The binder covers a surface that runs from the largely hydrophobic N-terminal helix of its target, across a strand, to a stretch of helix and loop bearing acidic side chains. The target is an archease domain-containing protein from a Euryarchaeota archaeon, and the binder is a 63-residue minibinder with three helices.

Target sequence: MNLLGIFEYLSGDDAVSWWVSPTTADTGIRAFEPDLMKLFATMLEGMQSMILDDTTPGASNTSLRTSEVSLEVEGASDEEVLVTLLEEALYEAEVHERWWVRATLDPIWFTHRKGICRAVVWWIPVSDIVPIIHIKAITRHGLIVDILEEDEVHADPAGVGPEFVGPGYHAHVIFDV

Starting binder sequence: HPSPEERADQIARARIKNRITMLLLQVDDYDEIVATLEDMLANETRPSVRAIIERVLEMLAAQ

Predicted complex (target, then binder):
């Protein structure tokens, strides 16, 4: 069965900048954006969108709530900021029953020892969602947040998603499901 | 600048494309893939999402 043309069709991006990119055992997403803070927001949107049943409503303006959040990240790596953001989204759903649908992030403020990431998050109650995937953990296996220089190419390790061609920032996260 | 309804449709299309990608990676059996896609289509009412599932069924059938 020749699936190459079908994967090319499925990876055509009409409107989003994130794609599924799994390993053999687990699922994952990758994203590509011109701006680092937008990349983090897109990774969050991708994770939360991938979890849901296809019939779950998208972000409806009448049911969304807004919260301001402040995240502290030990060290300064972009990977740790991303993992902290994604872990906080999972924590909020599990502990506070708030499903983060999307976010906007301010530029990260760095002190000598840690980063501060402030965001506005848009959320709905967990009772309004129908999840089809359970994420046990955000893994650091193959975790990357990096910049691509002009004309630099990054291929999808899973072989199903698009090549990224710089300039821009890209990320790949594998989820333990 | 998409409307909320337009954005929801964009997300739904991305979601179904990624779900079908996972199906094709996880299932080797042609008949099982087609049966799964036909079940997804039977439960789907949004035209843009139905179009994606139908297109994949057409591409599979053309092999």
């Amino acid at each position: 069965m020749n699936l190459l043309g079908i994967f090319e069709y499925l990876s055509g991006d009409d409107a989003v900048s994130w794609w599924v990119s799994p390993t053999t055992a687990d699922t994952g997403i990758r994203a590509f954006e011109p701006d680092l803070m937008k990349l983090f927001a897109t990774m969050l949107e991708g994770m939360q969108s991938m979890i849901l049943d296809d019939t779950t409503p998208g972000a409806s303006n009448t049911s969304l709530r807004t919260s301001e959040v402040s995240l502290e990240v030990e060290g300064a790596s972009d990977e740790e900021v991303l993992v902290t953001l994604l872990e906080e989204a999972l924590y909020e759903a599990e502990v506070h029953e708030r499903w983060w649908v999307r976010a906007t992030l301010d530029p990260i403020w760095f002190t000598h020892r840690k980063g501060i990431c402030r965001a506005v998050v848009w959320w709905i109650p967990v009772s309004d969602i129908v999840p089809i995937i359970h994420i046990k953990a955000i893994t650091r296996h193959g975790l990357i947040v990096d910049i691509l220089e002009e004309d630099e190419v990054h291929a999808d390790p899973a072989g199903v998603g698009p090549e990224f061609v710089g300039p821009g920032y890209h990320a790949h996260v594998i989820f333990d499901v | 600048h998409p409307s909320p309804e337009e954005r929801a449709d964009q997300i739904a299309r991305a979601r179904i494309k990624n779900r079908i990608t996972m199906l094709l990676l996880q299932v080797d059996d042609y008949d099982e893939i087609v049966a799964t896609l036909e079940d997804m289509l039977a439960n789907e009412t949004r035209p843009s999402v139905r179009a994606i599932i139908e297109r994949v069924l057409e591409m599979l059938a053309a092999q």

All structures and binding effects here come from a model, so experiments might show something different. Each variant is made from the baseline, the best design so far, and compared with it.

K17M is predicted to bind better than the starting design. In the binder's first helix, Lys17 rests against the target's Leu10, and methionine keeps that contact while also reaching the target's Asp13. A long, uncharged side chain plausibly suits the neighbouring leucine better than one ending in a charge. This variant becomes the baseline.

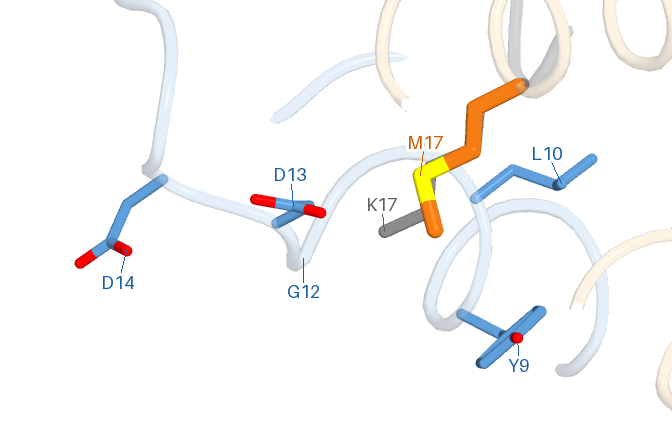
K17M, with the old side chain in gray, the new one in orange, and target residues including Tyr9, Leu10 and Asp13 in blue. These views use one predicted model apiece and draw its polar contacts as dashes; some don't hold up in repeat predictions, and the text doesn't count them.

M17Q, at the same position, is predicted to weaken binding greatly. Glutamine touches the target's Leu10 and Asp13 as methionine does, and even adds a hydrogen bond to Asp13. That bond may not repay the cost of drawing a polar amide out of water and setting it beside a leucine. Met17 stays.

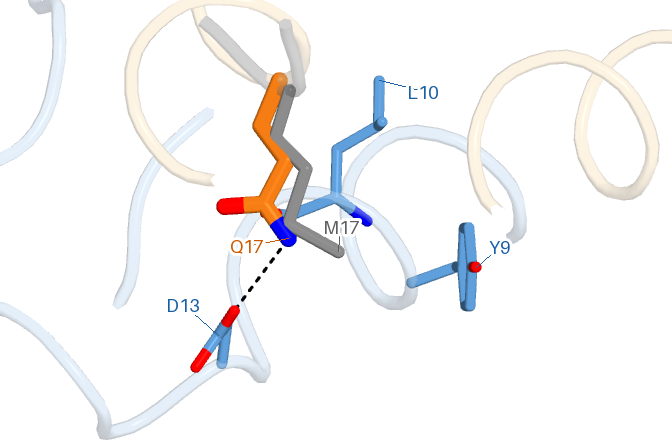
M17Q beside the target's Tyr9, Leu10 and Asp13.

With R19L, predicted affinity decreases sharply. Arg19, in the binder's first helix, forms a salt bridge with the target's Asp54 and lies against its Ile132. The variant cannot be placed reliably on the target, so its contacts are unknown, but leucine has no charge with which to pair with an aspartate.

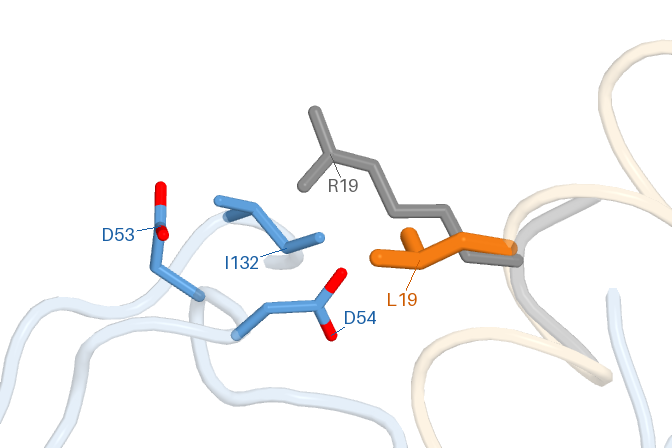
R19L laid onto the baseline's pose, with the target's Asp53, Asp54 and Ile132.

R19K comes out behind in the prediction. Lysine retains the positive charge, yet it only grazes the target's Asp54, and both the salt bridge and the contact with its Ile132 disappear. Charge alone seems insufficient here, perhaps because the site needs arginine's longer reach and broad guanidinium group. The baseline keeps Arg19.

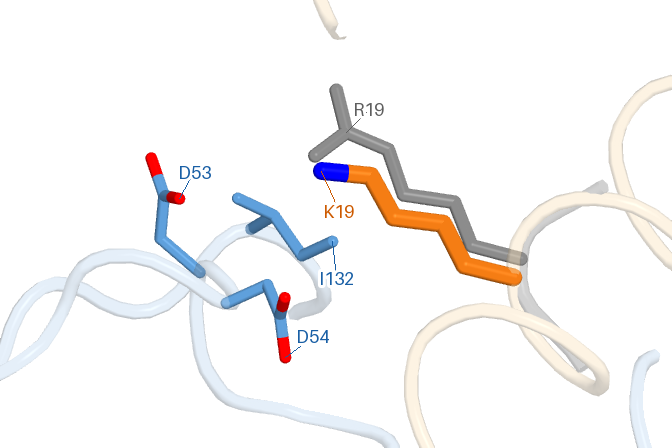
R19K near the target's Asp53, Asp54 and Ile132.

L60F is predicted to bind much worse. Leu60, in the binder's third helix, sits against Ile6 of the target's N-terminal helix. Phenylalanine is also hydrophobic, but its rigid ring may be too bulky for this spot, though the model offers no dependable arrangement of the complex in which to check that.

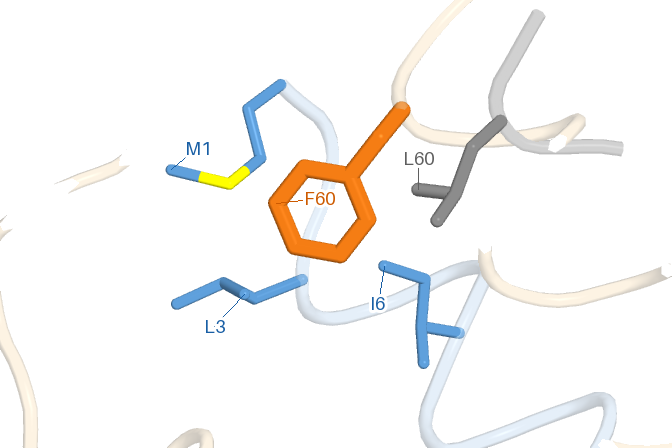
L60F with the target's Met1, Leu3 and Ile6.

Q10S is predicted to weaken binding. At this position in the binder's first helix, glutamine and serine both touch the target's Ala15, so the local contacts explain little. Elsewhere, the binder's Arg7 now lies close to the target's Arg102, and repulsion between these positive charges may contribute.

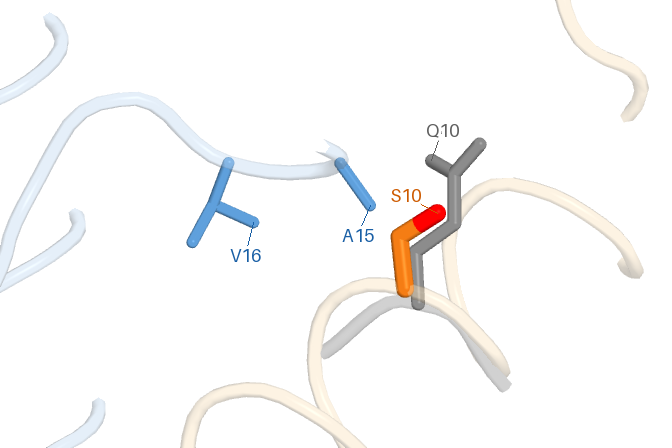
Q10S next to the target's Ala15 and Val16.

R7Q falls far behind the baseline in the prediction. Near the start of the binder's first helix, Arg7 makes a salt bridge with the target's Glu45. Neutral glutamine loses it and merely brushes the target's Arg102, which suggests that the charge pair helps anchor this end of the helix.

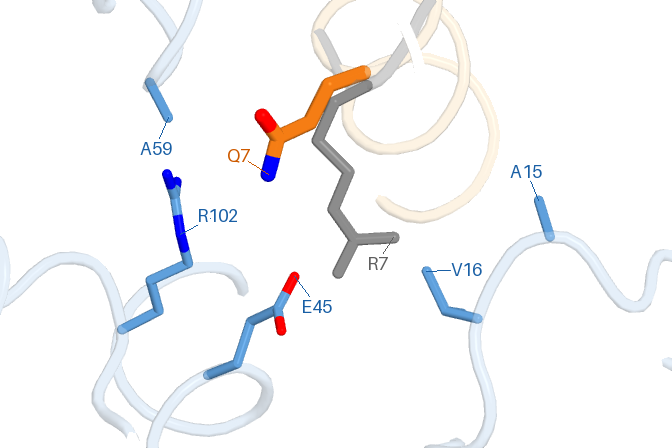
R7Q among target residues including Ala15, Glu45 and Arg102.

For I52Y, predicted affinity decreases steeply. Ile52, in the binder's third helix, makes only glancing contact with the target's Tyr9 and Leu10, and the variant's position on the target is uncertain. The contacts do not account for the loss, though a large aromatic ring might disturb the packing of the binder's own helices.

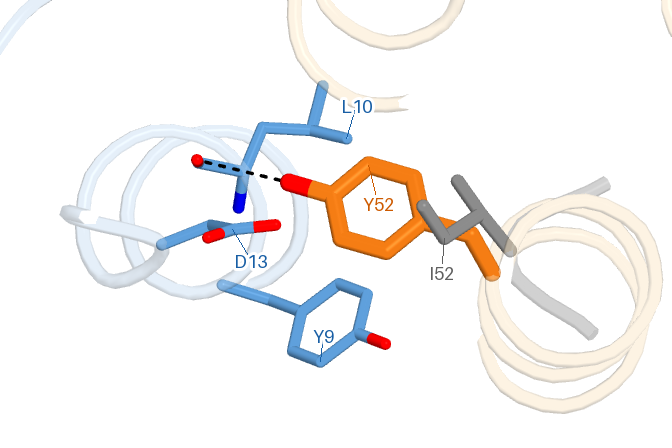
I52Y with the target's Tyr9, Leu10 and Asp13.

R15V is predicted to weaken binding severely. From the binder's first helix, Arg15 hydrogen-bonds to the backbone of the target's Ser49 and Leu52 and also lies against its Asp54. No trustworthy complex emerges with valine. Its short, nonpolar side chain cannot supply those bonds, and its branching close to the backbone is less suited to a helix.

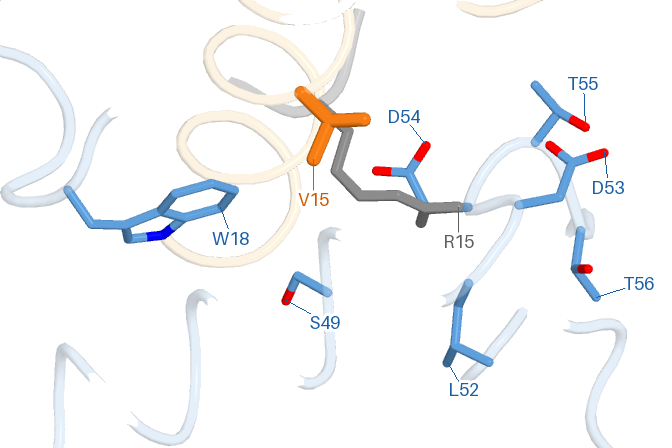
R15V and target residues including Ser49, Leu52 and Asp54.

M17G is predicted to bind worse. Where methionine meets the target's Leu10 and Asp13, glycine scarcely reaches Leu10, although the binder's Met59 gains a contact with the target's Gly5. Lost packing and a more flexible helix are both likely costs. Glutamine's larger predicted loss hints that a misplaced polar group here costs more than having no side chain.

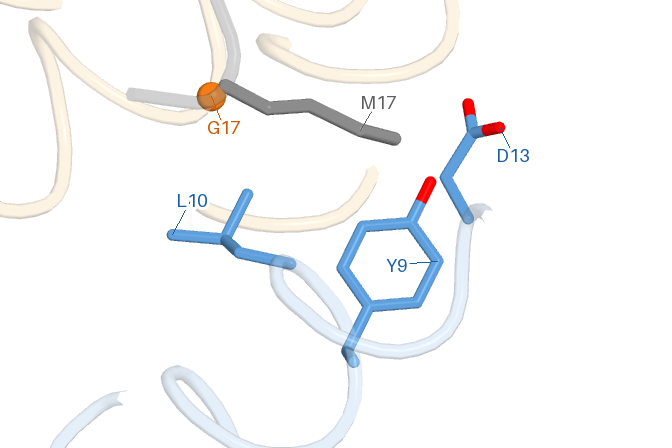
M17G beside the target's Tyr9, Leu10 and Asp13.

N18P comes out far behind in the prediction. Asn18, in the binder's first helix, lies along the target's Trp18, Trp19 and Val20 and hydrogen-bonds to the backbone of that valine. The model cannot place the variant with confidence. Proline lacks the backbone amide hydrogen that a helix relies on, so it probably distorts the binder's main contact helix.

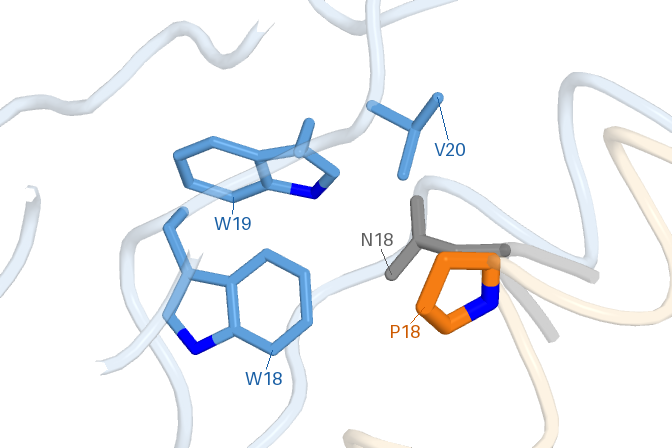
N18P facing the target's Trp18, Trp19 and Val20.

N18A is predicted to strengthen binding. Alanine gives up the hydrogen bond and the contact with the target's Trp19 but still meets its Trp18 and Val20. The binder's Ala14 now also touches the target's Trp18, and the binder's Met59 reaches the target's Gly5. A small residue that favors a helix, as proline does not, may let the binder settle more snugly against the strand. The baseline now carries K17M/N18A.

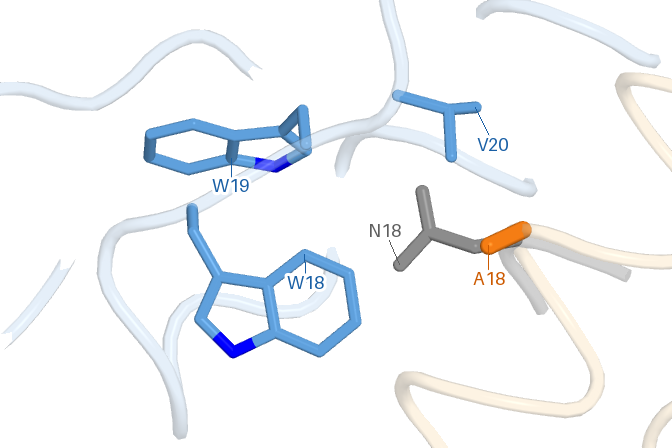
N18A facing the target's Trp18, Trp19 and Val20.

I11K is predicted to bind much worse than this new baseline. Ile11, in the binder's first helix, rests on the target's Glu45, and lysine turns that contact into a salt bridge. The binder's Met22 also gains contacts with the target's Met50 and Ile133. However, the binder's Arg7 and Arg15 lose their hydrogen bonds to the target backbone at Ala15 and Ser49, respectively, and the binder's Ala14 parts from the target's Trp18. The new charge pair apparently comes at the expense of the surrounding fit.

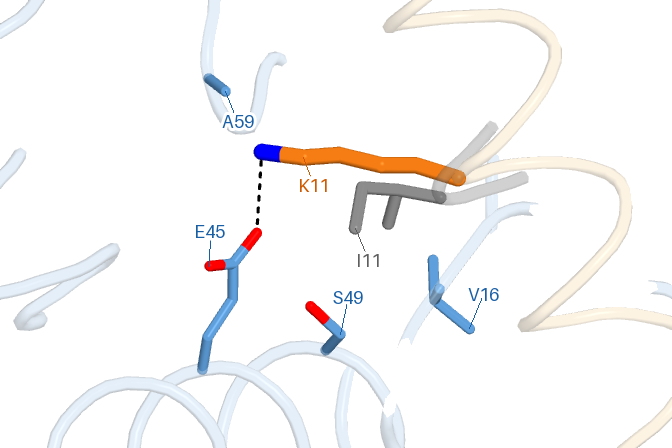
I11K with the target's Val16, Glu45, Ser49 and Ala59.

V56L brings a large decrease in predicted affinity. Val56, in the binder's third helix, nestles against the target's Ile6 and Tyr9. Leucine is only one carbon larger, yet the variant has no reliable modelled placement. As with L60F, there may be little spare room against the target's N-terminal helix.

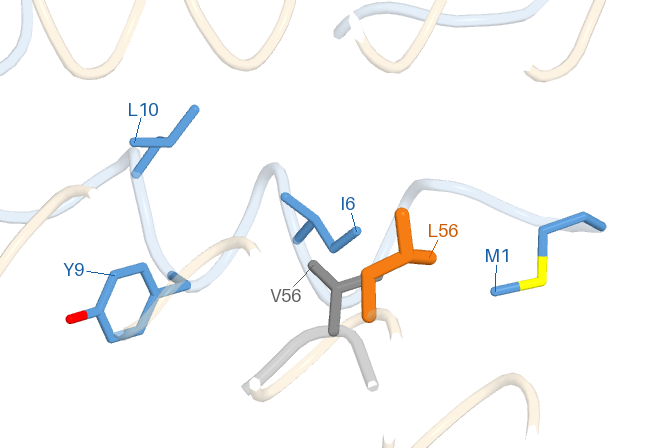
V56L near the target's Met1, Ile6, Tyr9 and Leu10.

L24P is predicted to weaken binding greatly. Late in the binder's first helix, Leu24 fits against a hydrophobic cluster formed by the target's Leu3, Ile6 and Phe7. How the variant would sit is unclear, but proline probably both removes much of that packing and strains the helix.

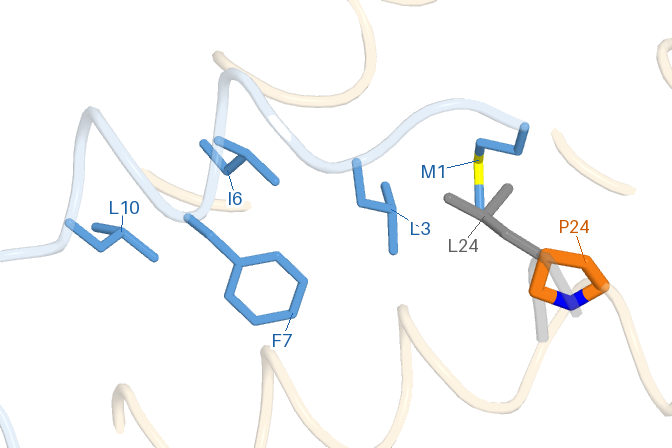
L24P among target residues including Leu3, Ile6 and Phe7.

With A14S, the design comes out far behind in the prediction. The methyl group of Ala14, in the binder's first helix, lies against the target's Val16 and Trp18. Serine's contacts cannot be read with confidence, but its hydroxyl may be left without a hydrogen-bond partner in a close, nonpolar space.

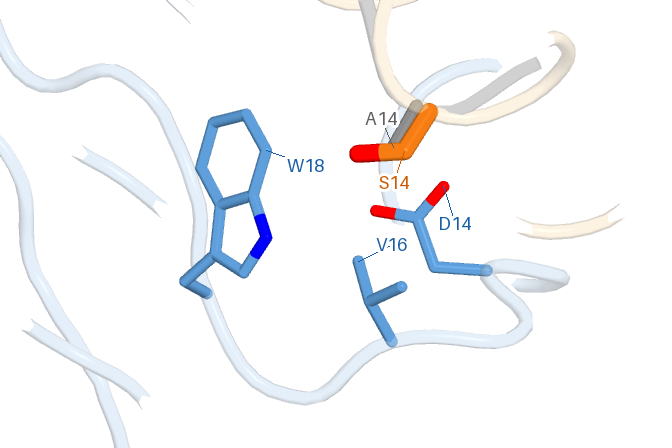
A14S beside the target's Asp14, Val16 and Trp18.

L24V is predicted to bind far worse. Valine still touches the target's Leu3 and Phe7 but no longer reaches its Ile6. Farther off, the target's Asp54 loses a salt bridge with the binder's Arg15 and a backbone hydrogen bond with the binder's Arg46, and new contacts from the binder's Met22 and Gln26 do not appear to compensate. Together with L24P, this suggests that both leucine's reach and its ease in a helix matter.

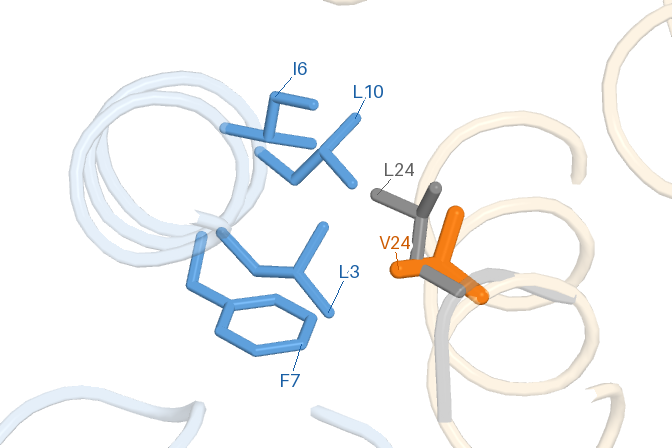
L24V with the target's Leu3, Ile6, Phe7 and Leu10.

The best design overall is K17M/N18A, which is predicted to bind far better than the start and has a confidently modelled interface.

Final binder sequence: HPSPEERADQIARARIMARITMLLLQVDDYDEIVATLEDMLANETRPSVRAIIERVLEMLAAQ

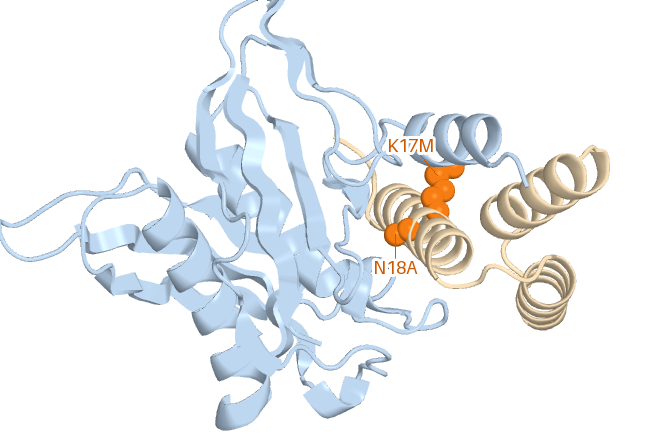
The final complex, with the target in pale blue, the binder in pale orange and the side chains changed by K17M/N18A as orange spheres.

Against this target, the predictions favor a first helix with arginines at binder positions 7, 15 and 19, pairing with the target's Glu45 and Asp54 and hydrogen-bonding to its backbone. Near them, the binder's Gln10 and Ile11 are preferred to serine and lysine, respectively. Opposite the target's Val16, Trp18 and Val20, small, nonpolar alanines are favored at binder positions 14 and 18. The target's N-terminal helix is best matched by closely fitted hydrophobic side chains, namely the binder's Met17, Leu24, Val56 and Leu60.

The predictions argue against proline or glycine at the first-helix positions tried, polar groups at positions 14 and 17, shorter side chains in place of the arginines or Leu24, and extra bulk at positions 52, 56 and 60. They also favor judging an added hydrogen bond or salt bridge by its effect on the whole interface.